User: What surface of the target does this minibinder cover? The target is a YitH/HolE acetyltransferase (GNAT) domain-containing protein from Strongyloidea, possibly just one domain of it.

Target sequence: MAPRYAARYGFDEMPNYKHDFASIPTEHIVVPEPAPEYSVKDLKDVNKAEVVSYDVGISHRNRAKYLLEFISTGEIYTKVVLDSSGKVKGLCCIRVVLSSDLCIGPFYADDENAARTLLAAAISSIPDIKKHKILGSLYPAINKEARSLFESIGGGRAKIEPFTQAAFTKKVFPTVGEKVYGVVECATSIV

Starting binder sequence: DLLFIVEYLLNQFVKDEKIAEKFLEEFKKYPEEDQIKFMKKNAKPKDLKDFLRFVFIFFEEVFQ

Modelled complex:
């Protein structure tokens, strides 16, 4: 029931950092309605320093090389959302992973309208999405808007389950989990 | 911890289940102190190229 990867790692020992995993069958995907105040660009058309700066605001870490390589390597669909002033307000990456499933991550957005707009663009850019069967995302349970969004795109068929968490580190670090709709790593801060 | 990172990145960057399973099976045979050495020496299959690159980027930048 739990995703193959998630069930193995025991993240439930991180008491202040609960996560859910959304598994969305691609057969009946409902593309979200984009919000008119936001515009979407491909990664190649965006200032990479601004993407990195946005990520630092979410993760509180300088991980520029890891992030930029992750969102541009492999069979991957990466979108960046900008407000009317041209500031980065989110990014969304969907990757073809093991067994030809789709994995969302990173997926960060300042608000639900940016998230909807990003996800609509990312999903729409995937050729023959139904051949992949499952679209998955690991996200902090505190982000109630992520849950709503994934339920809505699943058309009643999304399965959302608590993610078993790894052993807790001795320090609890605040993150901007309410802006996280999909993580890009799950070994340290799970952001 | 190292095993967890390896399994996550295998999932993200290796599409062939048999290649991923074979690598993981061999990786687990080594004690933790030898696993990094194993990875540096055993980057032969082309399908492991991105995965191994990301393991070392992760250690340089994220884990440290």
């Amino acid at each position: 029931m739990a995703p193959r990867y998630a069930a193995r790692y025991g993240f439930d020992e991180m008491p202040n950092y609960k996560h859910d995993f959304a598994s969305i069958p691609t057969e009946h995907i409902v593309v979200p309605e984009p919000a008119p105040e936001y515009s979407v660009k491909d990664l190649k058309d965006v200032n990479k320093a601004e993407v990195v700066s946005y990520d630092v605001g979410i993760s509180h870490r300088n991980r520029a090389k890891y992030l930029l390589e992750f969102i541009s390597t492999g069979e991957i669909y990466t979108k960046v959302v900008l407000d009317s002033s041209g500031k980065v307000k989110g990014l969304c990456c969907i990757r073809v992973v093991l067994s030809s499933d789709l994995c969302i991550g990173p997926f960060y957005a300042d608000d639900e309208n940016a998230a909807r707009t990003l996800l609509a663009a990312a999903i729409s850019s995937i050729p023959d999405i139904k051949k992949h069967k499952i679209l998955g995302s690991l996200y902090p349970a505190i982000n109630k808007e992520a849950r709503s969004l994934f339920e809505s795109i699943g058309g009643g068929r999304a399965k959302i389950e608590p993610f078993t968490q790894a052993a807790f580190t001795k320090k609890v670090f605040p993150t901007v989990g309410e802006k996280v709709y999909g993580v890009v790593e799950c070994a340290t801060s799970i952001v | 911890d190292l095993l967890f990172i390896v399994e996550y990145l295998l999932n993200q960057f290796v599409k062939d289940e048999k290649i991923a399973e074979k690598f993981l099976e061999e990786f687990k045979k080594y004690p933790e102190e030898d696993q990094i050495k194993f990875m540096k020496k055993n980057a032969k299959p082309k399908d492991l190229k991105d995965f191994l690159r990301f393991v070392f980027i992760f250690f340089e930048e994220v884990f440290q």

Model: It covers a target helix carrying Lys65, Tyr66, Glu69 and Phe70, a strand from Arg95 to Leu98, and nearby loops, including Val184 to Ala187. The binder mainly uses its first and fourth helices. All structures and outcomes here come from computational prediction, and real binding may differ.

User: How does changing the binder's aspartate 16 to serine alter recognition of the target?

Model: Predicted recognition becomes far worse. Asp16 sits in a loop and only grazes the target's Leu98, yet with serine there is no reliable bound arrangement. So faint a contact doesn't explain the loss; perhaps the aspartate helps shape the loop.

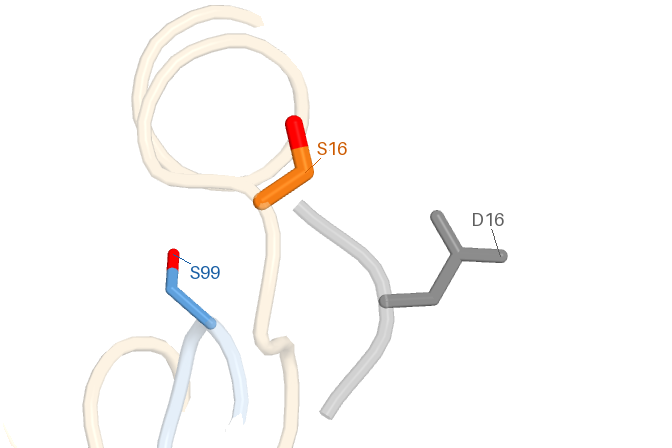
Aspartate 16 to serine near the target's Ser99, overlaid on the earlier pose, with the old side chain gray, the new orange and target residues blue. Dashes in these pictures mark polar contacts in a single prediction; the description keeps to bonds found in a majority of the models.

User: Does the glutamate 7 to lysine variant bind more tightly than the starting design?

Model: No, it is predicted to bind far less tightly. Glu7, in the first helix, rests against the target's Tyr5 and forms a salt bridge with its Arg8. Lysine would put positive charge beside that arginine, which may explain why no convincing complex emerges.

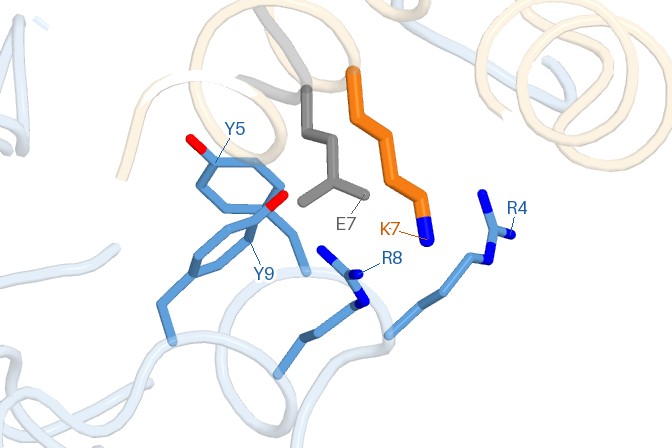
Glutamate 7 to lysine, overlaid on the earlier pose, with the target's Arg4, Tyr5, Arg8 and Tyr9.

User: Would I regret ordering phenylalanine 13 to histidine?

Model: Probably; predicted binding gets much worse. Phe13, in the first helix, nestles against the target's Phe70, Thr73 and Arg95. Histidine is smaller and more polar, so it plausibly suits that patch poorly, and the binder's placement becomes uncertain.

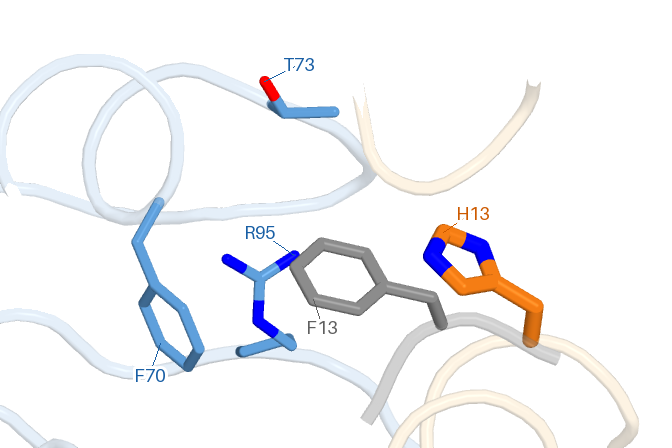
Phenylalanine 13 to histidine, overlaid on the earlier pose, with the target's Phe70, Thr73 and Arg95.

User: Good or bad for binding: phenylalanine 54 to methionine?

Model: Good, by prediction. In the fourth helix, Phe54 lies against the target's Tyr66, Glu69, Phe70 and Thr73. Methionine gives up Thr73 but keeps the rest, and its flexible, hydrophobic chain may fit the target helix more comfortably than a rigid ring. This becomes the best design so far, and the base for further substitutions.

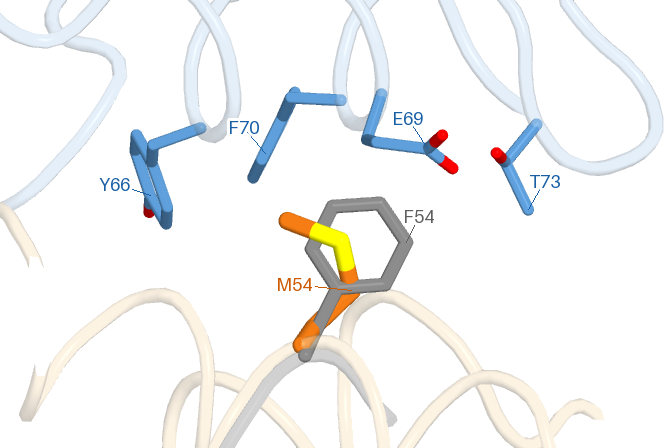
Phenylalanine 54 to methionine, with the target's Tyr66, Glu69, Phe70 and Thr73.

User: What does phenylalanine 58 to leucine do to recognition?

Model: Predicted recognition is about unchanged. Phe58, also in the fourth helix, touches the target's Tyr66 and Glu185, while leucine reaches only Tyr66. The binder's Val62 loses Tyr66, but its Phe63 picks up the target's Ala187, possibly compensating. Phenylalanine stays.

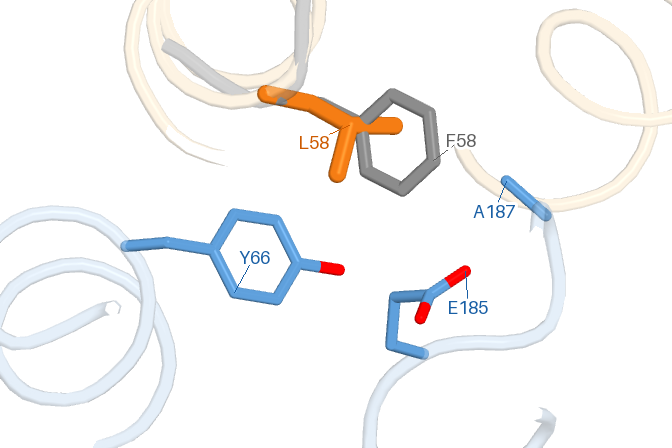
Phenylalanine 58 to leucine, with the target's Tyr66, Glu185 and Ala187.

User: Does the asparagine 11 to aspartate variant bind more tightly than the best design so far?

Model: No, about as tightly in the model. Asn11, in the first helix, leans on the target's Leu98, and their backbones share a hydrogen bond. Aspartate keeps only the bond. The binder's Tyr8 gains the target's Phe70, while its Lys15 and Glu17 lose contact with Val96 and a hydrogen bond to Ser99, respectively. The substitution is not kept.

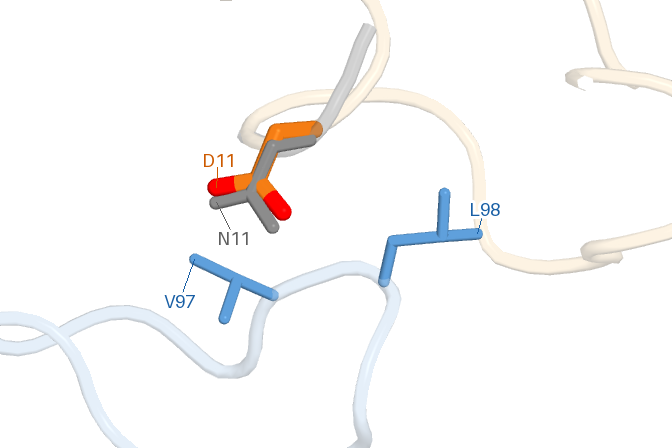
Asparagine 11 to aspartate, with the target's Val97 and Leu98.

User: Is asparagine 11 to histidine something I'd regret ordering?

Model: No, it improves predicted binding. Histidine preserves both interactions with the target's Leu98 and also reaches Val97, although the binder's Ile5 slips away from Ala187. The ring probably covers more of the hydrophobic strand while remaining polar. His11 joins Met54 in the best design so far.

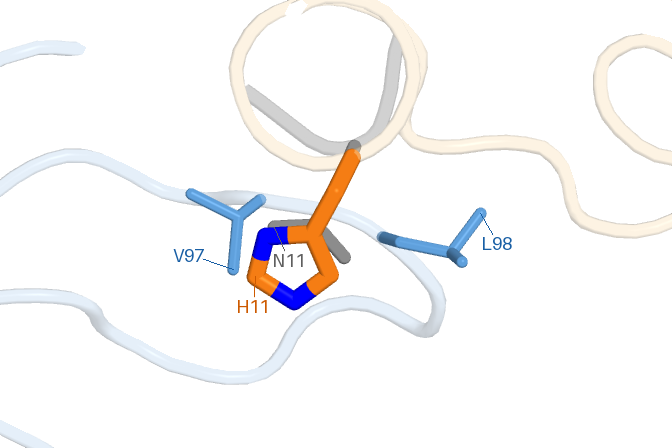
Asparagine 11 to histidine, with the target's Val97 and Leu98.

User: Is lysine 15 to threonine good or bad for binding?

Model: Neither, the prediction suggests. Lys15, in the loop, forms a salt bridge with the target's Glu75, touches Val96 and shares a backbone hydrogen bond with Ser99. Threonine loses the salt bridge, keeps the others and adds Val97, so the charge pair seems replaceable. Lysine stays.

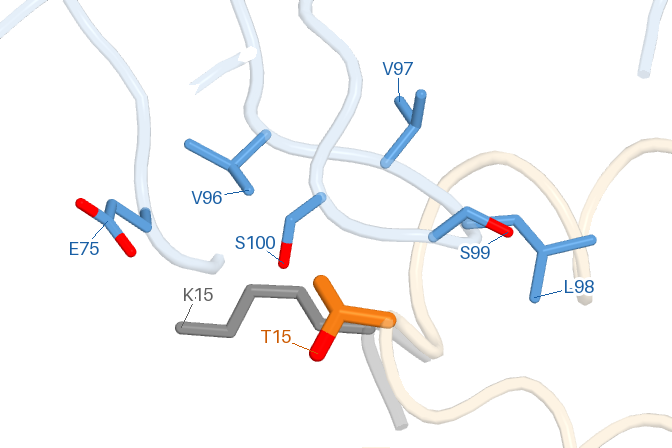
Lysine 15 to threonine, with the target's Glu75 and Val96 through Ser100.

User: How does isoleucine 5 to lysine affect recognition?

Model: Predicted recognition worsens sharply, with no dependable docking position. Ile5, in the first helix, now only brushes the target's Ala187, so its contact hardly explains this. A charge here may disturb the binder's own hydrophobic packing.

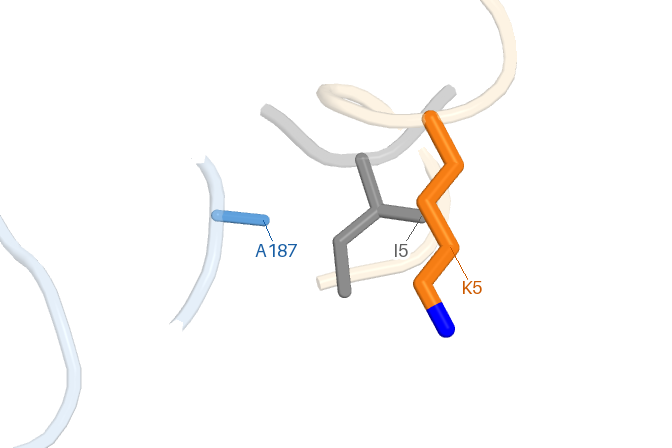
Isoleucine 5 to lysine, overlaid on the earlier pose, with the target's Ala187.

User: Does phenylalanine 13 to leucine give tighter binding than the best design so far?

Model: No, the expected binding is far weaker. Phe13's fit against the target's Phe70, Thr73 and Arg95 gives way to an uncertain placement. Leucine is hydrophobic too, so together with histidine it suggests that the site needs a ring that is both large and nonpolar.

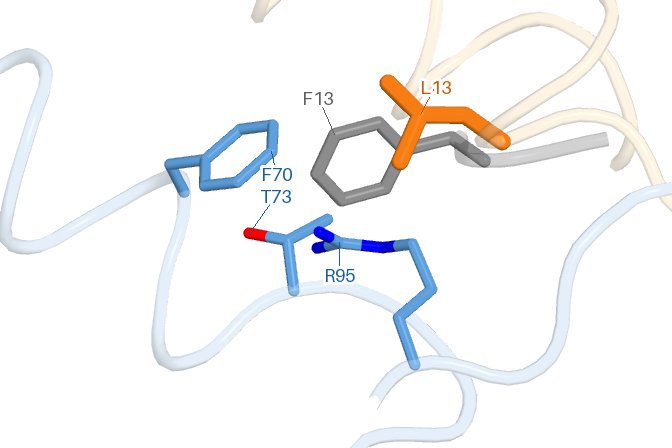
Phenylalanine 13 to leucine, with the target's Phe70, Thr73 and Arg95.

User: Would ordering glutamate 61 to isoleucine be a mistake?

Model: Probably; modelled binding falls steeply. Glu61, in the fourth helix, lies against the target's Arg63 and Lys65 and hydrogen-bonds to the backbone of Lys65 and Tyr66. Isoleucine's side chain can neither accept those bonds nor complement the positive neighbours, a likely reason why no clear binding mode remains.

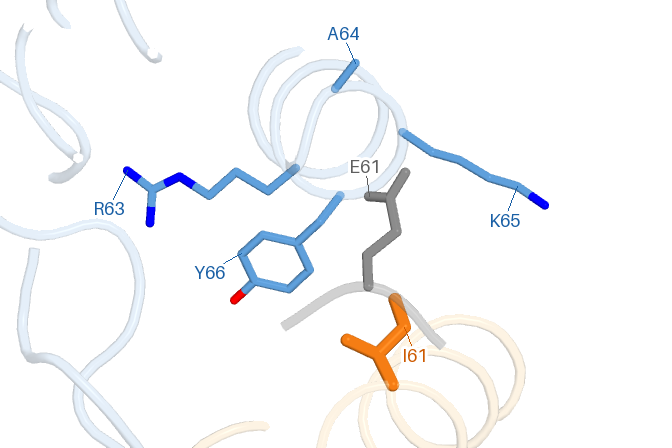
Glutamate 61 to isoleucine, overlaid on the earlier pose, with the target's Arg63 through Tyr66.

User: Good or bad: histidine 11 to phenylalanine?

Model: Bad for predicted binding, by a wide margin. The binder shifts, and position 11 trades the target's Val97 and Leu98, backbone bond included, for Arg61 and Arg63. The binder's Gln12, Phe58 and Val62 lose the target's Arg95, Thr188 and Glu185, respectively. Since asparagine, aspartate and histidine all keep that bond, the position may need a polar side chain of modest size.

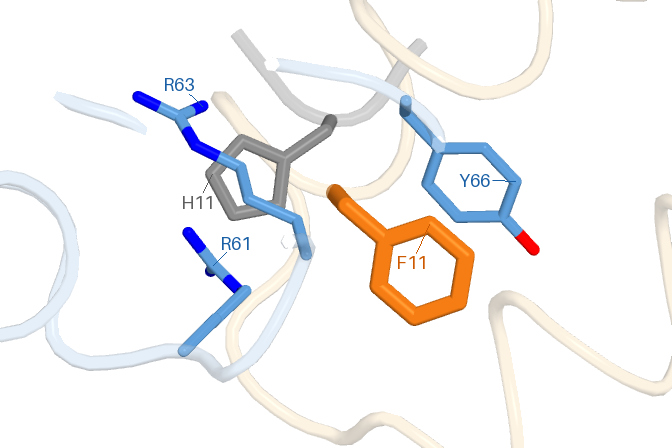
Histidine 11 to phenylalanine, with the old binder overlaid on the new pose beside the target's Arg61, Arg63 and Tyr66.

User: How does recognition respond to phenylalanine 13 to glutamate?

Model: It is predicted to become much worse, leaving no trustworthy complex. Glutamate could in principle pair with the target's Arg95, but it removes the ring resting there and on Phe70 and Thr73. Like histidine and leucine, it points to a need for a broad nonpolar face.

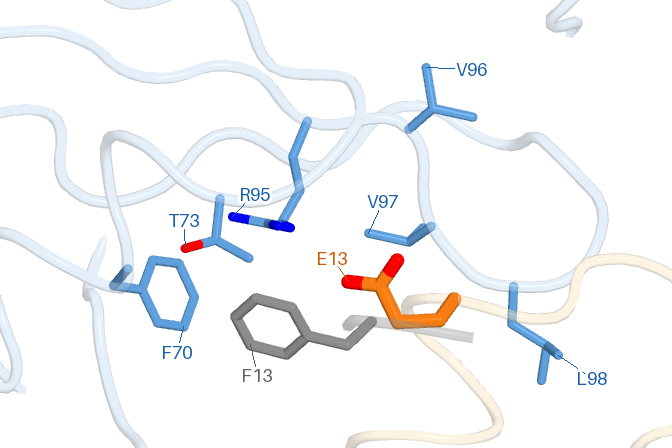
Phenylalanine 13 to glutamate, overlaid on the earlier pose, with the target's Phe70, Thr73 and Arg95 through Leu98.

User: Does the glutamate 60 to lysine variant bind more tightly than the best design so far?

Model: No, far less tightly, according to the prediction. Glu60, in the fourth helix, forms a salt bridge with the target's Lys65. Reversing the charge presumably turns attraction into repulsion, and the model cannot place the binder with confidence.

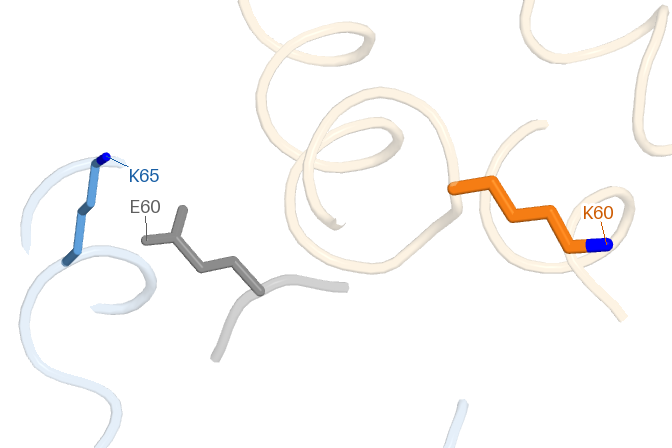
Glutamate 60 to lysine, overlaid on the earlier pose, with the target's Lys65.

User: Would I be sorry to order glutamate 17 to threonine?

Model: Not really; expected binding is about the same. Glu17, in the second helix, touches the target's Leu98 and hydrogen-bonds to Ser99. Threonine keeps only the bond, and the binder's Phe58 loses the target's Thr188. The negative charge appears unnecessary, but with no gain, glutamate stays.

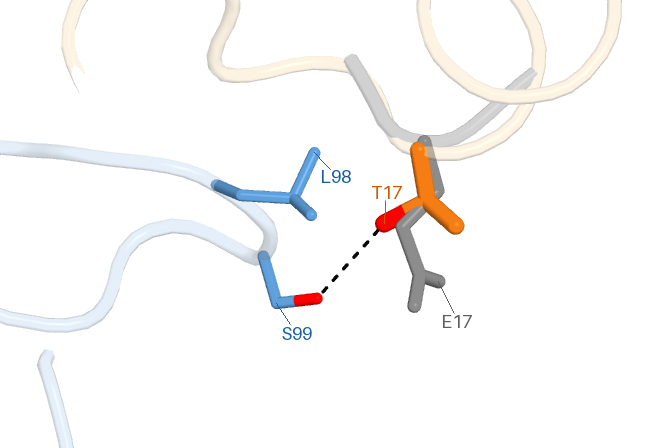
Glutamate 17 to threonine, with the target's Leu98 and Ser99.

User: Good or bad for binding: lysine 15 to tyrosine?

Model: Very bad, as modelled. Lysine's contacts with the target's Glu75, Val96 and Ser99 give way to no well-defined complex. Threonine does without the salt bridge, so the likelier problem is a bulky ring crowding the loop against the target.

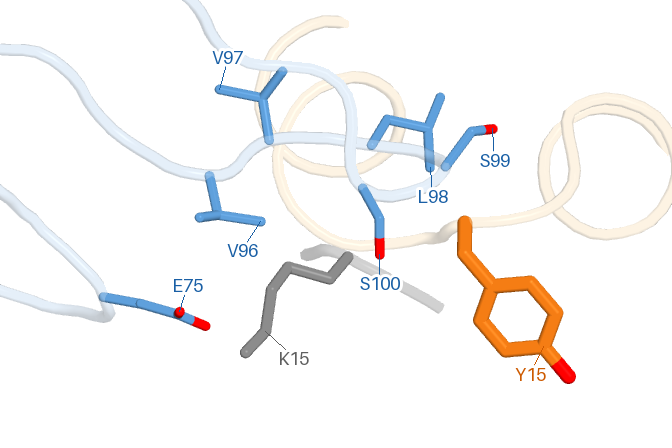
Lysine 15 to tyrosine, overlaid on the earlier pose, with the target's Glu75 and Val96 through Ser100.

User: Which design is best overall, and what does this target want?

Model: The best combines phenylalanine 54 to methionine with asparagine 11 to histidine. Its predicted binding is far better than the starting design's, with a confidently modelled interface.

Final binder sequence: DLLFIVEYLLHQFVKDEKIAEKFLEEFKKYPEEDQIKFMKKNAKPKDLKDFLRMVFIFFEEVFQ

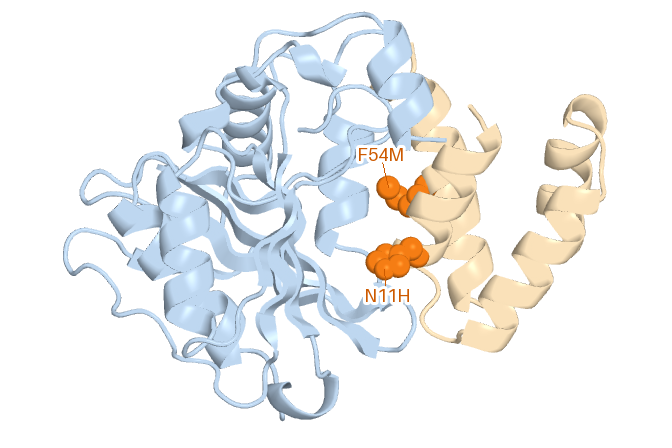
The final complex, with the target pale blue, the binder pale orange and the substituted side chains as orange spheres.

The predictions favor a hydrophobic centre, with the binder's Phe13 against the target's Phe70, Thr73 and Arg95, and its flexible Met54 against Tyr66, Glu69 and Phe70. Along the target's Val97 and Leu98, they favor a polar ring, His11, with the backbone hydrogen bond intact. Around the target's Lys65, they favor the binder's acidic Glu60 and Glu61. The binder's Tyr8, Gln12, Arg53 and Ile57 also contribute contacts, though no variant tests them.

There is some freedom in the binder for threonine at 15 or 17, or leucine at 58. The predictions argue against replacing Phe13 or Glu61, putting lysine at 5, 7 or 60, or placing large aromatic rings at 11 or 15. They also favor keeping Asp16, however little of the target it touches.